# Side-chain swaps in a minibinder against a Brachybacterium cupin

This site on a cupin from Brachybacterium posed a problem of mixed chemistry: acidic and basic side chains, small hydrophobic patches and exposed backbone lay close together across helix, strand and loops. A 73-residue helical minibinder had to accommodate them on one face.

Target sequence: MVALTNVITLAIDRAREAADGHYTRHLVRTGPLQQTVIALREGVRLAEHESEVPATIYILYGAIRVDSAEPFVLESGYLHEMPAQRRSVEAISDTVLLLTAVPGPDSVEGEDSVHVLPPL

Starting binder: SSPEFEEKYAKAKEIDENPEDYVDYYDEVQDIFDELLNILNKGPDKKEARKLMFEVDDMFEVFLAAYDKKRAQ

In silico complex, binder last:
């Protein structure tokens, strides 16, 4: 058991020092429900994603922009269903978010579905 | 540092030295590393705590690599 506020501190610091501005930490992984902390430095964009896996995204710190058919912004303290199809997710500021997913019994959502778009 | 920290840190080092011995105990291993982060985040020396949190997190990543390799077999 870990306090999410403690994970936020680590996650932001790791993302700020990472070459790609990205950090991922699994909190719950071995059961059918999976929870993952993702930290993104301001301006980092996650790649296009197609998934029918049920998932939600909760912003613990900062804000993101989701570029999908109906684009939207999520700020700290907001929960939203993750769009099955989107072109990108962009950190508007340094961001920590919680991804909750229920992938199939033989899949792990969040490990391979998070792709940082290359910086130049 | 507290006796609780020292006990858990010693266990984390043991896991880091032999990660393949612990791949069947993911939740127990994660609990050890999570509690180390909880203790370090409460510490008064933020610079030393930050350095040690990175080291602890790196050890957990070594364990995750062994765990993922085992599951892929």
């Amino acid at each position: 058991m870990v306090a999410l506020t403690n994970v936020i501190t680590l996650a932001i610091d790791r993302a700020r020092e990472a070459a790609d501005g990205h950090y991922t930490r699994h909190l719950v992984r071995t059961g059918p429900l999976q929870q993952t902390v993702i930290a993104l430095r301001e301006g980092v964009r996650l790649a296009e994603h197609e998934s029918e896996v049920p998932a939600t995204i909760y912003i613990l710190y900062g804000a993101i922009r989701v570029d999908s058919a109906e684009p939207f912004v999520l700020e700290s303290g907001y929960l939203h269903e993750m769009p099955a199809q989107r072109r990108s997710v962009e950190a508007i500021s340094d961001t920590v978010l919680l991804l909750t997913a229920v992938p199939g019994p033989d899949s792990v959502e969040g490990e391979d579905s998070v792709h940082v778009l290359p910086p130049l | 540092s507290s006796p609780e920290f020292e006990e858990k840190y010693a266990k984390a080092k043991e896991i880091d030295e032999n990660p393949e011995d612990y791949v069947d105990y993911y939740d127990e291993v994660q609990d050890i590393f999570d509690e180390l982060l909880n203790i370090l985040n409460k510490g008064p020396d933020k610079k030393e705590a930050r350095k040690l949190m990175f080291e602890v997190d790196d050890m957990f990543e070594v364990f995750l690599a062994a765990y993922d390799k085992k599951r892929a077999q």

All structures and effects on binding were computed, not measured. Swapped positions always refer to the binder, and each design was compared with the running best.

## 1. Positions 34 and 57

Swapping D to Q at position 34 and D to R at position 57 was predicted to be severely damaging. Both aspartates had formed salt bridges with target R25, and D57 also with target R14. No reliable complex emerged. Charge repulsion was plausible, but the two effects were not separated.

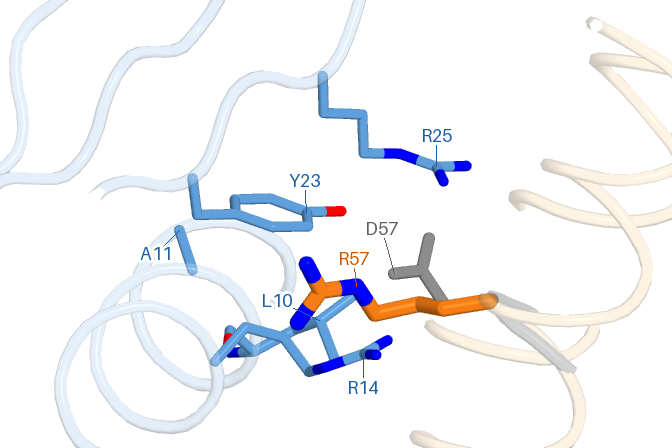
D to R at position 57, overlaid on the earlier pose, with the old side chain gray, the new orange, and target L10, A11, R14, Y23 and R25 blue. The close-ups each come from a single predicted structure, whose polar contacts are dashed; the text goes by what most predictions agree on, which may be fewer bonds.

## 2. Position 57

Alone, D to Q at position 57 was computed to be highly unfavorable. Besides pairing with two arginines, the aspartate had hydrogen-bonded to target Y23. The binder could no longer be placed with confidence, suggesting that a longer, neutral amide could not replace the carboxylate.

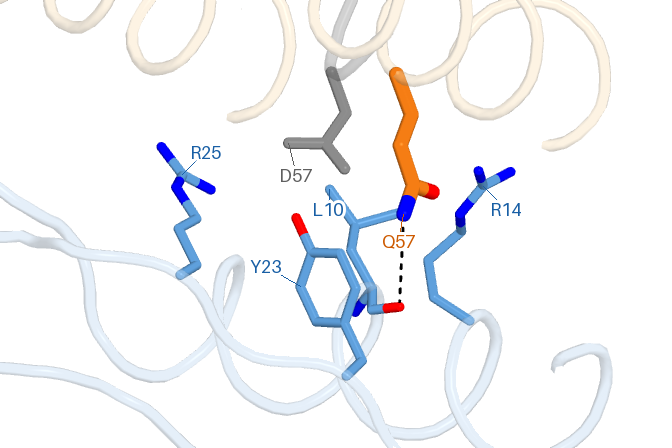
D to Q at position 57, with target L10, R14, Y23 and R25.

## 3. Position 68

The swap of D to T at position 68 was predicted to be damaging. Aspartate had formed a salt bridge with target R29, which neutral threonine could not do. That loss may have mattered, although the new binding geometry was uncertain.

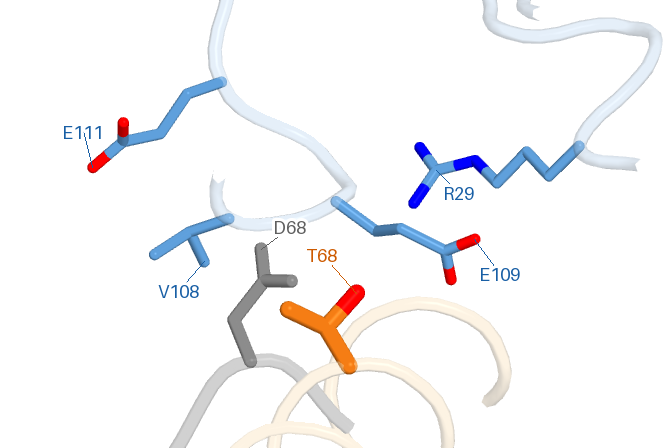
D to T at position 68, with target R29, V108, E109 and E111.

## 4. Positions 37 and 60

Together, L to Y at position 37 and F to D at position 60 were computed to be unfavorable. Leucine had rested against target L10, while phenylalanine had grazed target R25. Without a dependable complex, neither swap could be singled out.

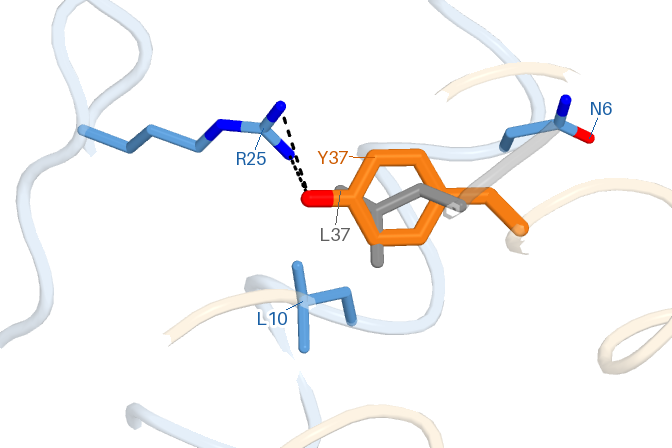
L to Y at position 37, with target N6, L10 and R25.

## 5. Positions 57 and 67

Combining D to V at position 57 with Y to E at position 67 was predicted to be very damaging, and left the docking unresolved. Tyrosine had only brushed target R29 and T30, so given design 2, losing the aspartate's salt bridges seemed the likelier cause.

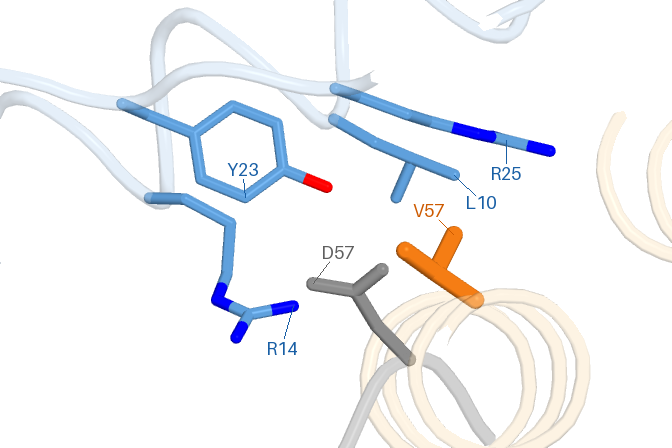
D to V at position 57, with target L10, R14, Y23 and R25.

## 6. Position 37

A swap of L to M at position 37 was computed to be unfavorable. No trustworthy arrangement was found, but branched leucine may have fitted target L10 more snugly than flexible methionine could.

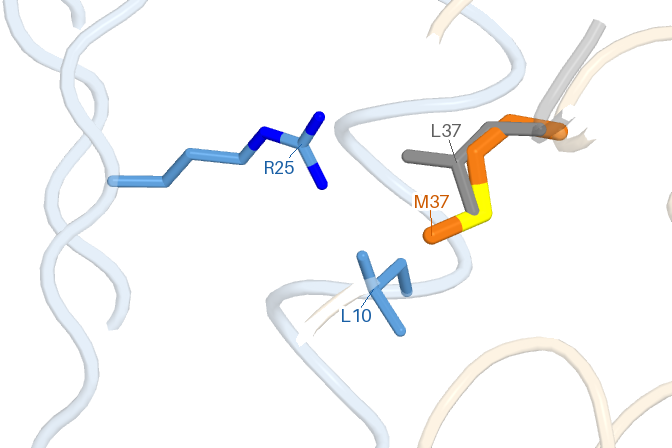
L to M at position 37, with target L10 and R25.

## 7. Position 38

Changing N to V at position 38 was predicted to be damaging. Asparagine had hydrogen-bonded to target N6 and the backbone of target M1 and A3. Valine's side chain could offer no such bonds, perhaps explaining why the binder's placement became uncertain.

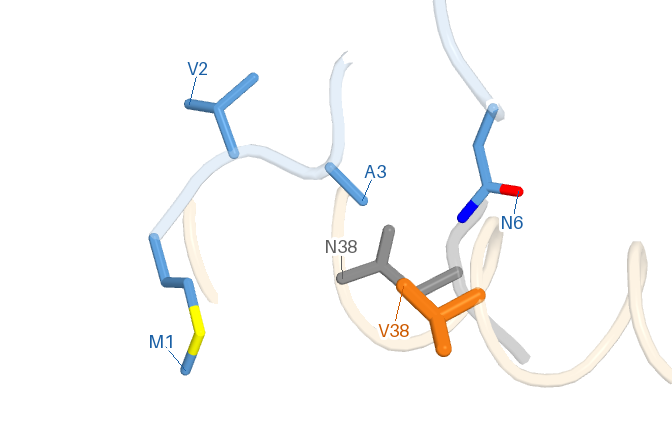
N to V at position 38, with target M1, V2, A3 and N6.

## 8. Position 50

The swap of R to K at position 50 was computed to be favorable and gave a new running best. Lysine kept the salt bridge to target E17 and still lay against target D13, without the ion pair. Binder Y26 and D34 gained hydrogen bonds to the backbone of target L27 and A3, respectively, while D34 lost its bridge to target R25. The benefit may therefore have been indirect.

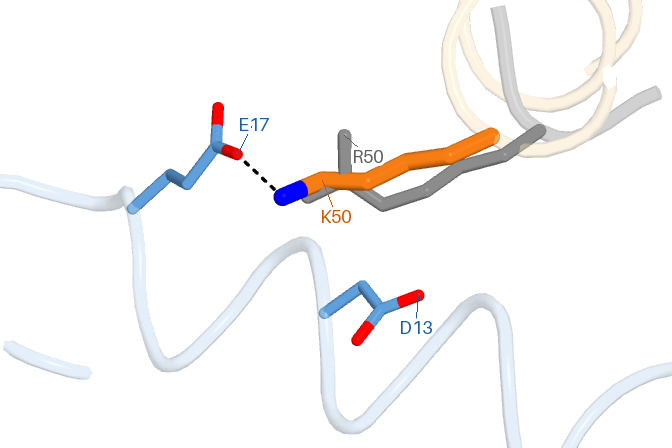
R to K at position 50, with target D13 and E17.

## 9. Position 31

Swapping D to V at position 31 was predicted to be damaging. Aspartate had hydrogen-bonded to the backbone of target M1, whereas valine found no lasting partner. Binder D34 also lost contact with target V2, suggesting a looser hold on the target's N-terminus.

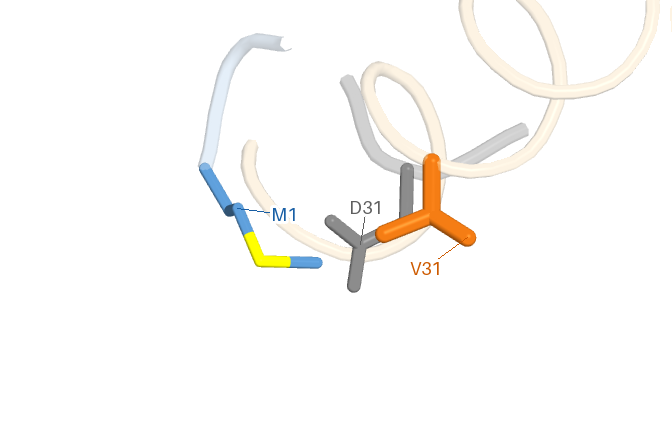
D to V at position 31, with target M1.

## 10. Position 26

The design with Y to S at position 26 was predicted to be advantageous and became the running best. Tyrosine's hydrogen bond to the target L27 backbone gave way to serine resting against target V28. Binder Q30 gained packing and a backbone hydrogen bond at V28, and binder M53 met target L10. These gains apparently outweighed losses that included the salt bridge from binder D68 to target R29.

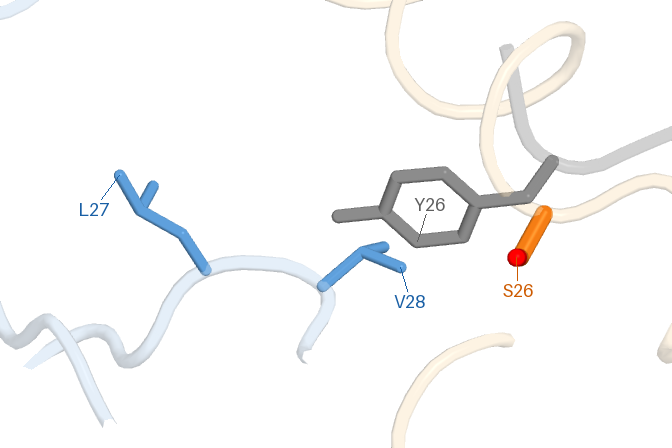
Y to S at position 26, with target L27 and V28.

## 11. Position 46

Exchanging K to R at position 46 was computed to be roughly neutral, and the swap was not kept. Neither side chain engaged the target consistently, and the charge was unchanged.

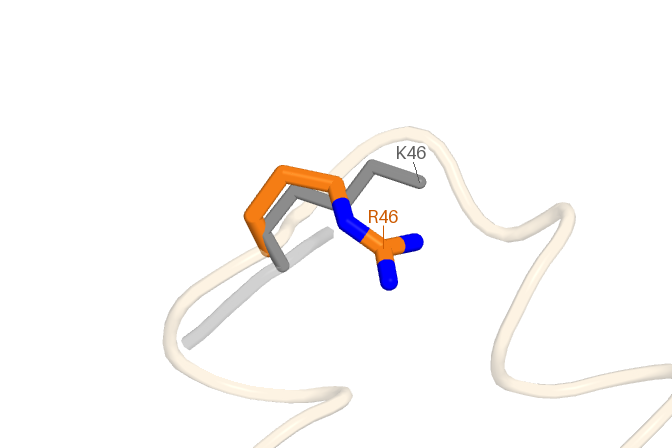
K to R at position 46, with no target residue near enough to draw.

## 12. Positions 37 and 38

Paired swaps of L to Y at position 37 and N to Y at position 38 were computed to be strongly unfavorable. The original residues had touched target L10 and N6, respectively. Two large rings may have crowded the target helix, but no credible complex was available to show this.

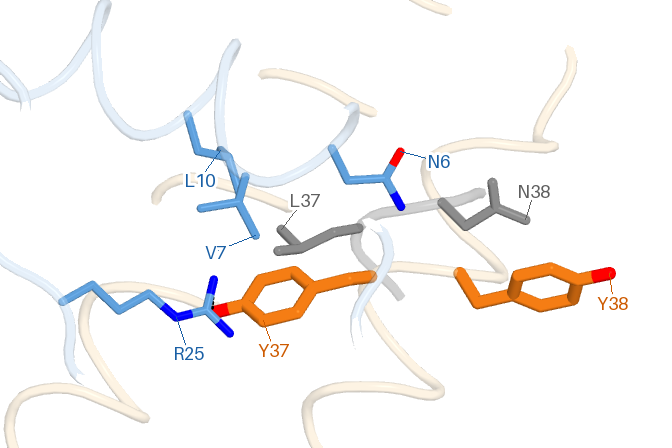
L to Y at position 37 and N to Y at position 38, with target N6, V7, L10 and R25.

## 13. Position 38

The swap of N to H at position 38 was predicted to be tolerated, leaving the running best unchanged. Histidine preserved the packing against target N6 and added a hydrogen bond to it. Unlike valine, it shared asparagine's capacity for polar interactions.

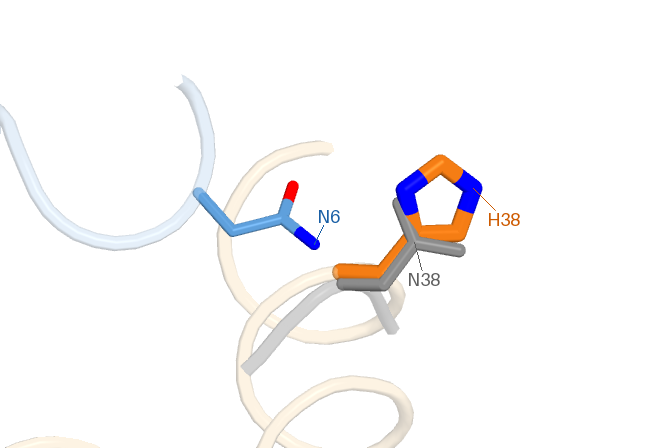
N to H at position 38, with target N6.

## 14. Position 26

Changing S to V at position 26 was predicted to be severely damaging. Valine lost serine's contact with target V28, and binder Q30 disengaged from target V2 and V28, although polar contacts formed elsewhere. Size alone was no explanation, since tyrosine had been accommodated; branching near the backbone may have suited this helix poorly.

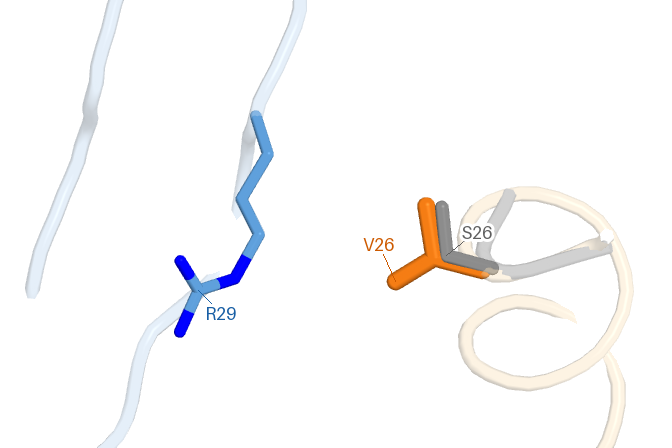
S to V at position 26, with the old binder overlaid on the new pose and target R29 drawn.

## 15. Position 54

A swap of F to W at position 54 was computed to be highly unfavorable. Both rings lay against target L10, D13, R14 and E17, so local contacts did not explain the result. Binder Q30 again lost target V2 and V28, hinting that the larger ring disturbed distant packing.

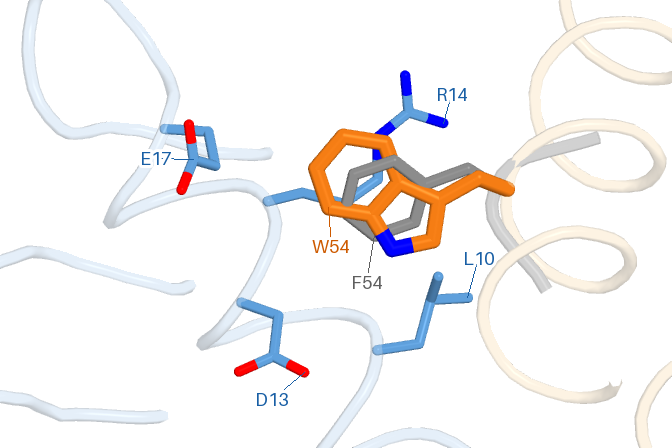
F to W at position 54, with target L10, D13, R14 and E17.

## 16. Position 61

Reversing charge with E to K at position 61 was predicted to be very damaging. Glutamate had formed a salt bridge with target R25; lysine instead met target Y23 and hydrogen-bonded to the target T24 backbone. The binder shifted and lost contacts with target A3 and N6, plausibly through repulsion from the arginine.

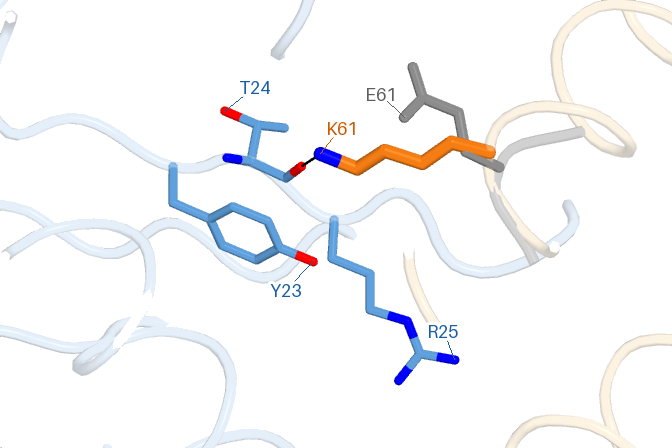
E to K at position 61, with target Y23, T24 and R25.

## 17. Positions 63 and 68

Together, F to W at position 63 and D to E at position 68 were computed to be favorable, and both entered the running best. Tryptophan settled against target V28, which phenylalanine had only skimmed. Glutamate gave up aspartate's hydrogen bond to target H26 and scarcely reached target R29. Added hydrophobic contact may have helped, but neither swap was tested alone.

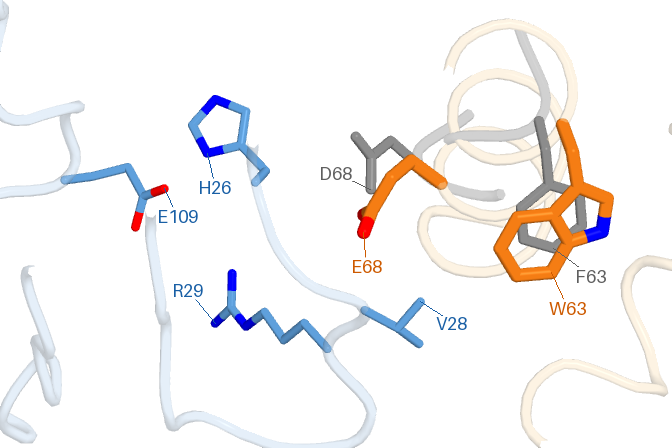
F to W at position 63 and D to E at position 68, with target H26, V28, R29 and E109.

## 18. Position 67

Swapping Y to P at position 67 was predicted to be damaging. Tyrosine had covered target V28 and hydrogen-bonded to the target R29 backbone. Proline made no stable contact and may have distorted the helix, as binder Q30 and W63 also lost their packing against V28.

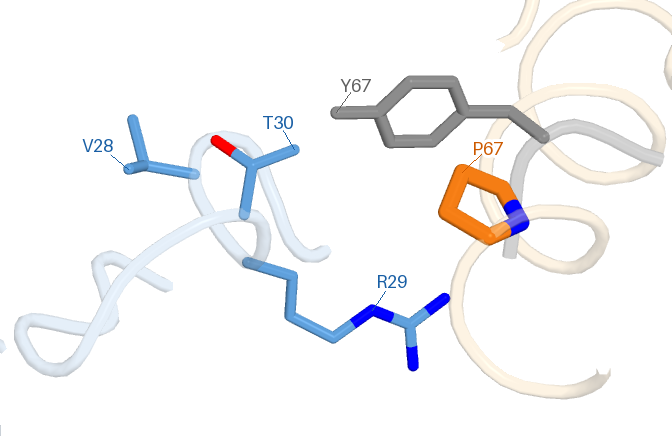
Y to P at position 67, with target V28, R29 and T30.

## 19. Positions 60 and 64

The combination of F to Y at position 60 and L to M at position 64 was computed to be about neutral and was not retained. Tyrosine stayed against target R25 and added a hydrogen bond to the target H26 backbone. Methionine kept target H26 and V28 while also reaching L27. The extra contacts brought no clear predicted gain.

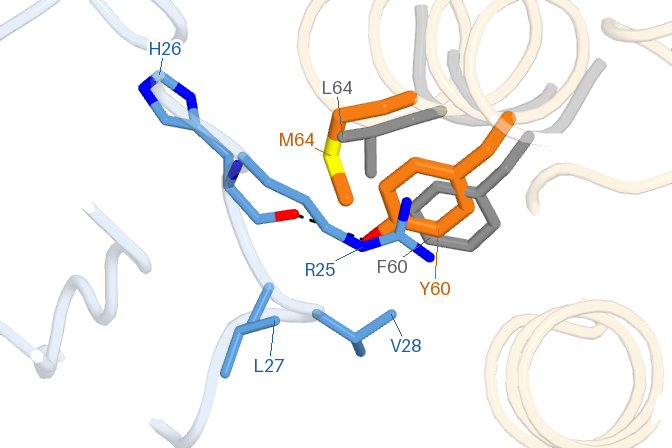
F to Y at position 60 and L to M at position 64, with target R25, H26, L27 and V28.

## What the predictions favored

Design 17 was the overall best, predicted to be far more favorable than the start. It carried Y to S at position 26, R to K at position 50, F to W at position 63 and D to E at position 68.

Final binder: SSPEFEEKYAKAKEIDENPEDYVDYSDEVQDIFDELLNILNKGPDKKEAKKLMFEVDDMFEVWLAAYEKKRAQ

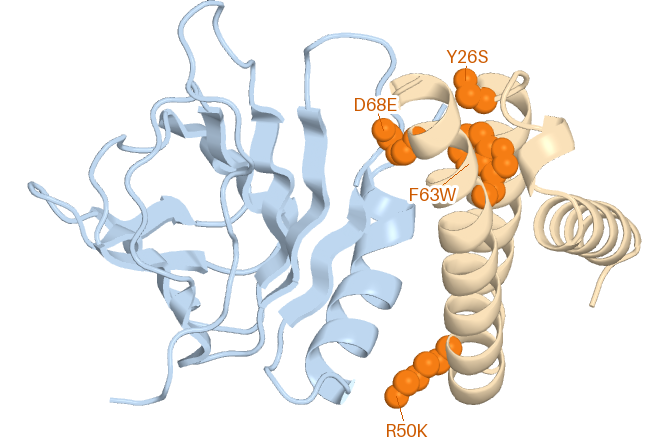
The final complex, with the target pale blue, the binder pale orange, and side chains differing from the start as orange spheres.

On the binder's third helix, the predictions favored acids facing target R14 and R25, notably D57 and E61, with untested D58 adding a salt bridge. Binder K50 suited target E17. Hydrophobic packing centered on target L10, met by binder L37, M53 and F54, and on target V28, met by binder Q30, W63, L64 and Y67. On the second helix, the predictions favored serine at position 26 and polar side chains at 31, 34 and 38, facing the target's N-terminal segment.

They argued against neutralizing position 57, reversing the charge at 61, enlarging the ring at 54, replacing leucine at 37, placing proline at 67, and putting valine at 26, 31 or 38.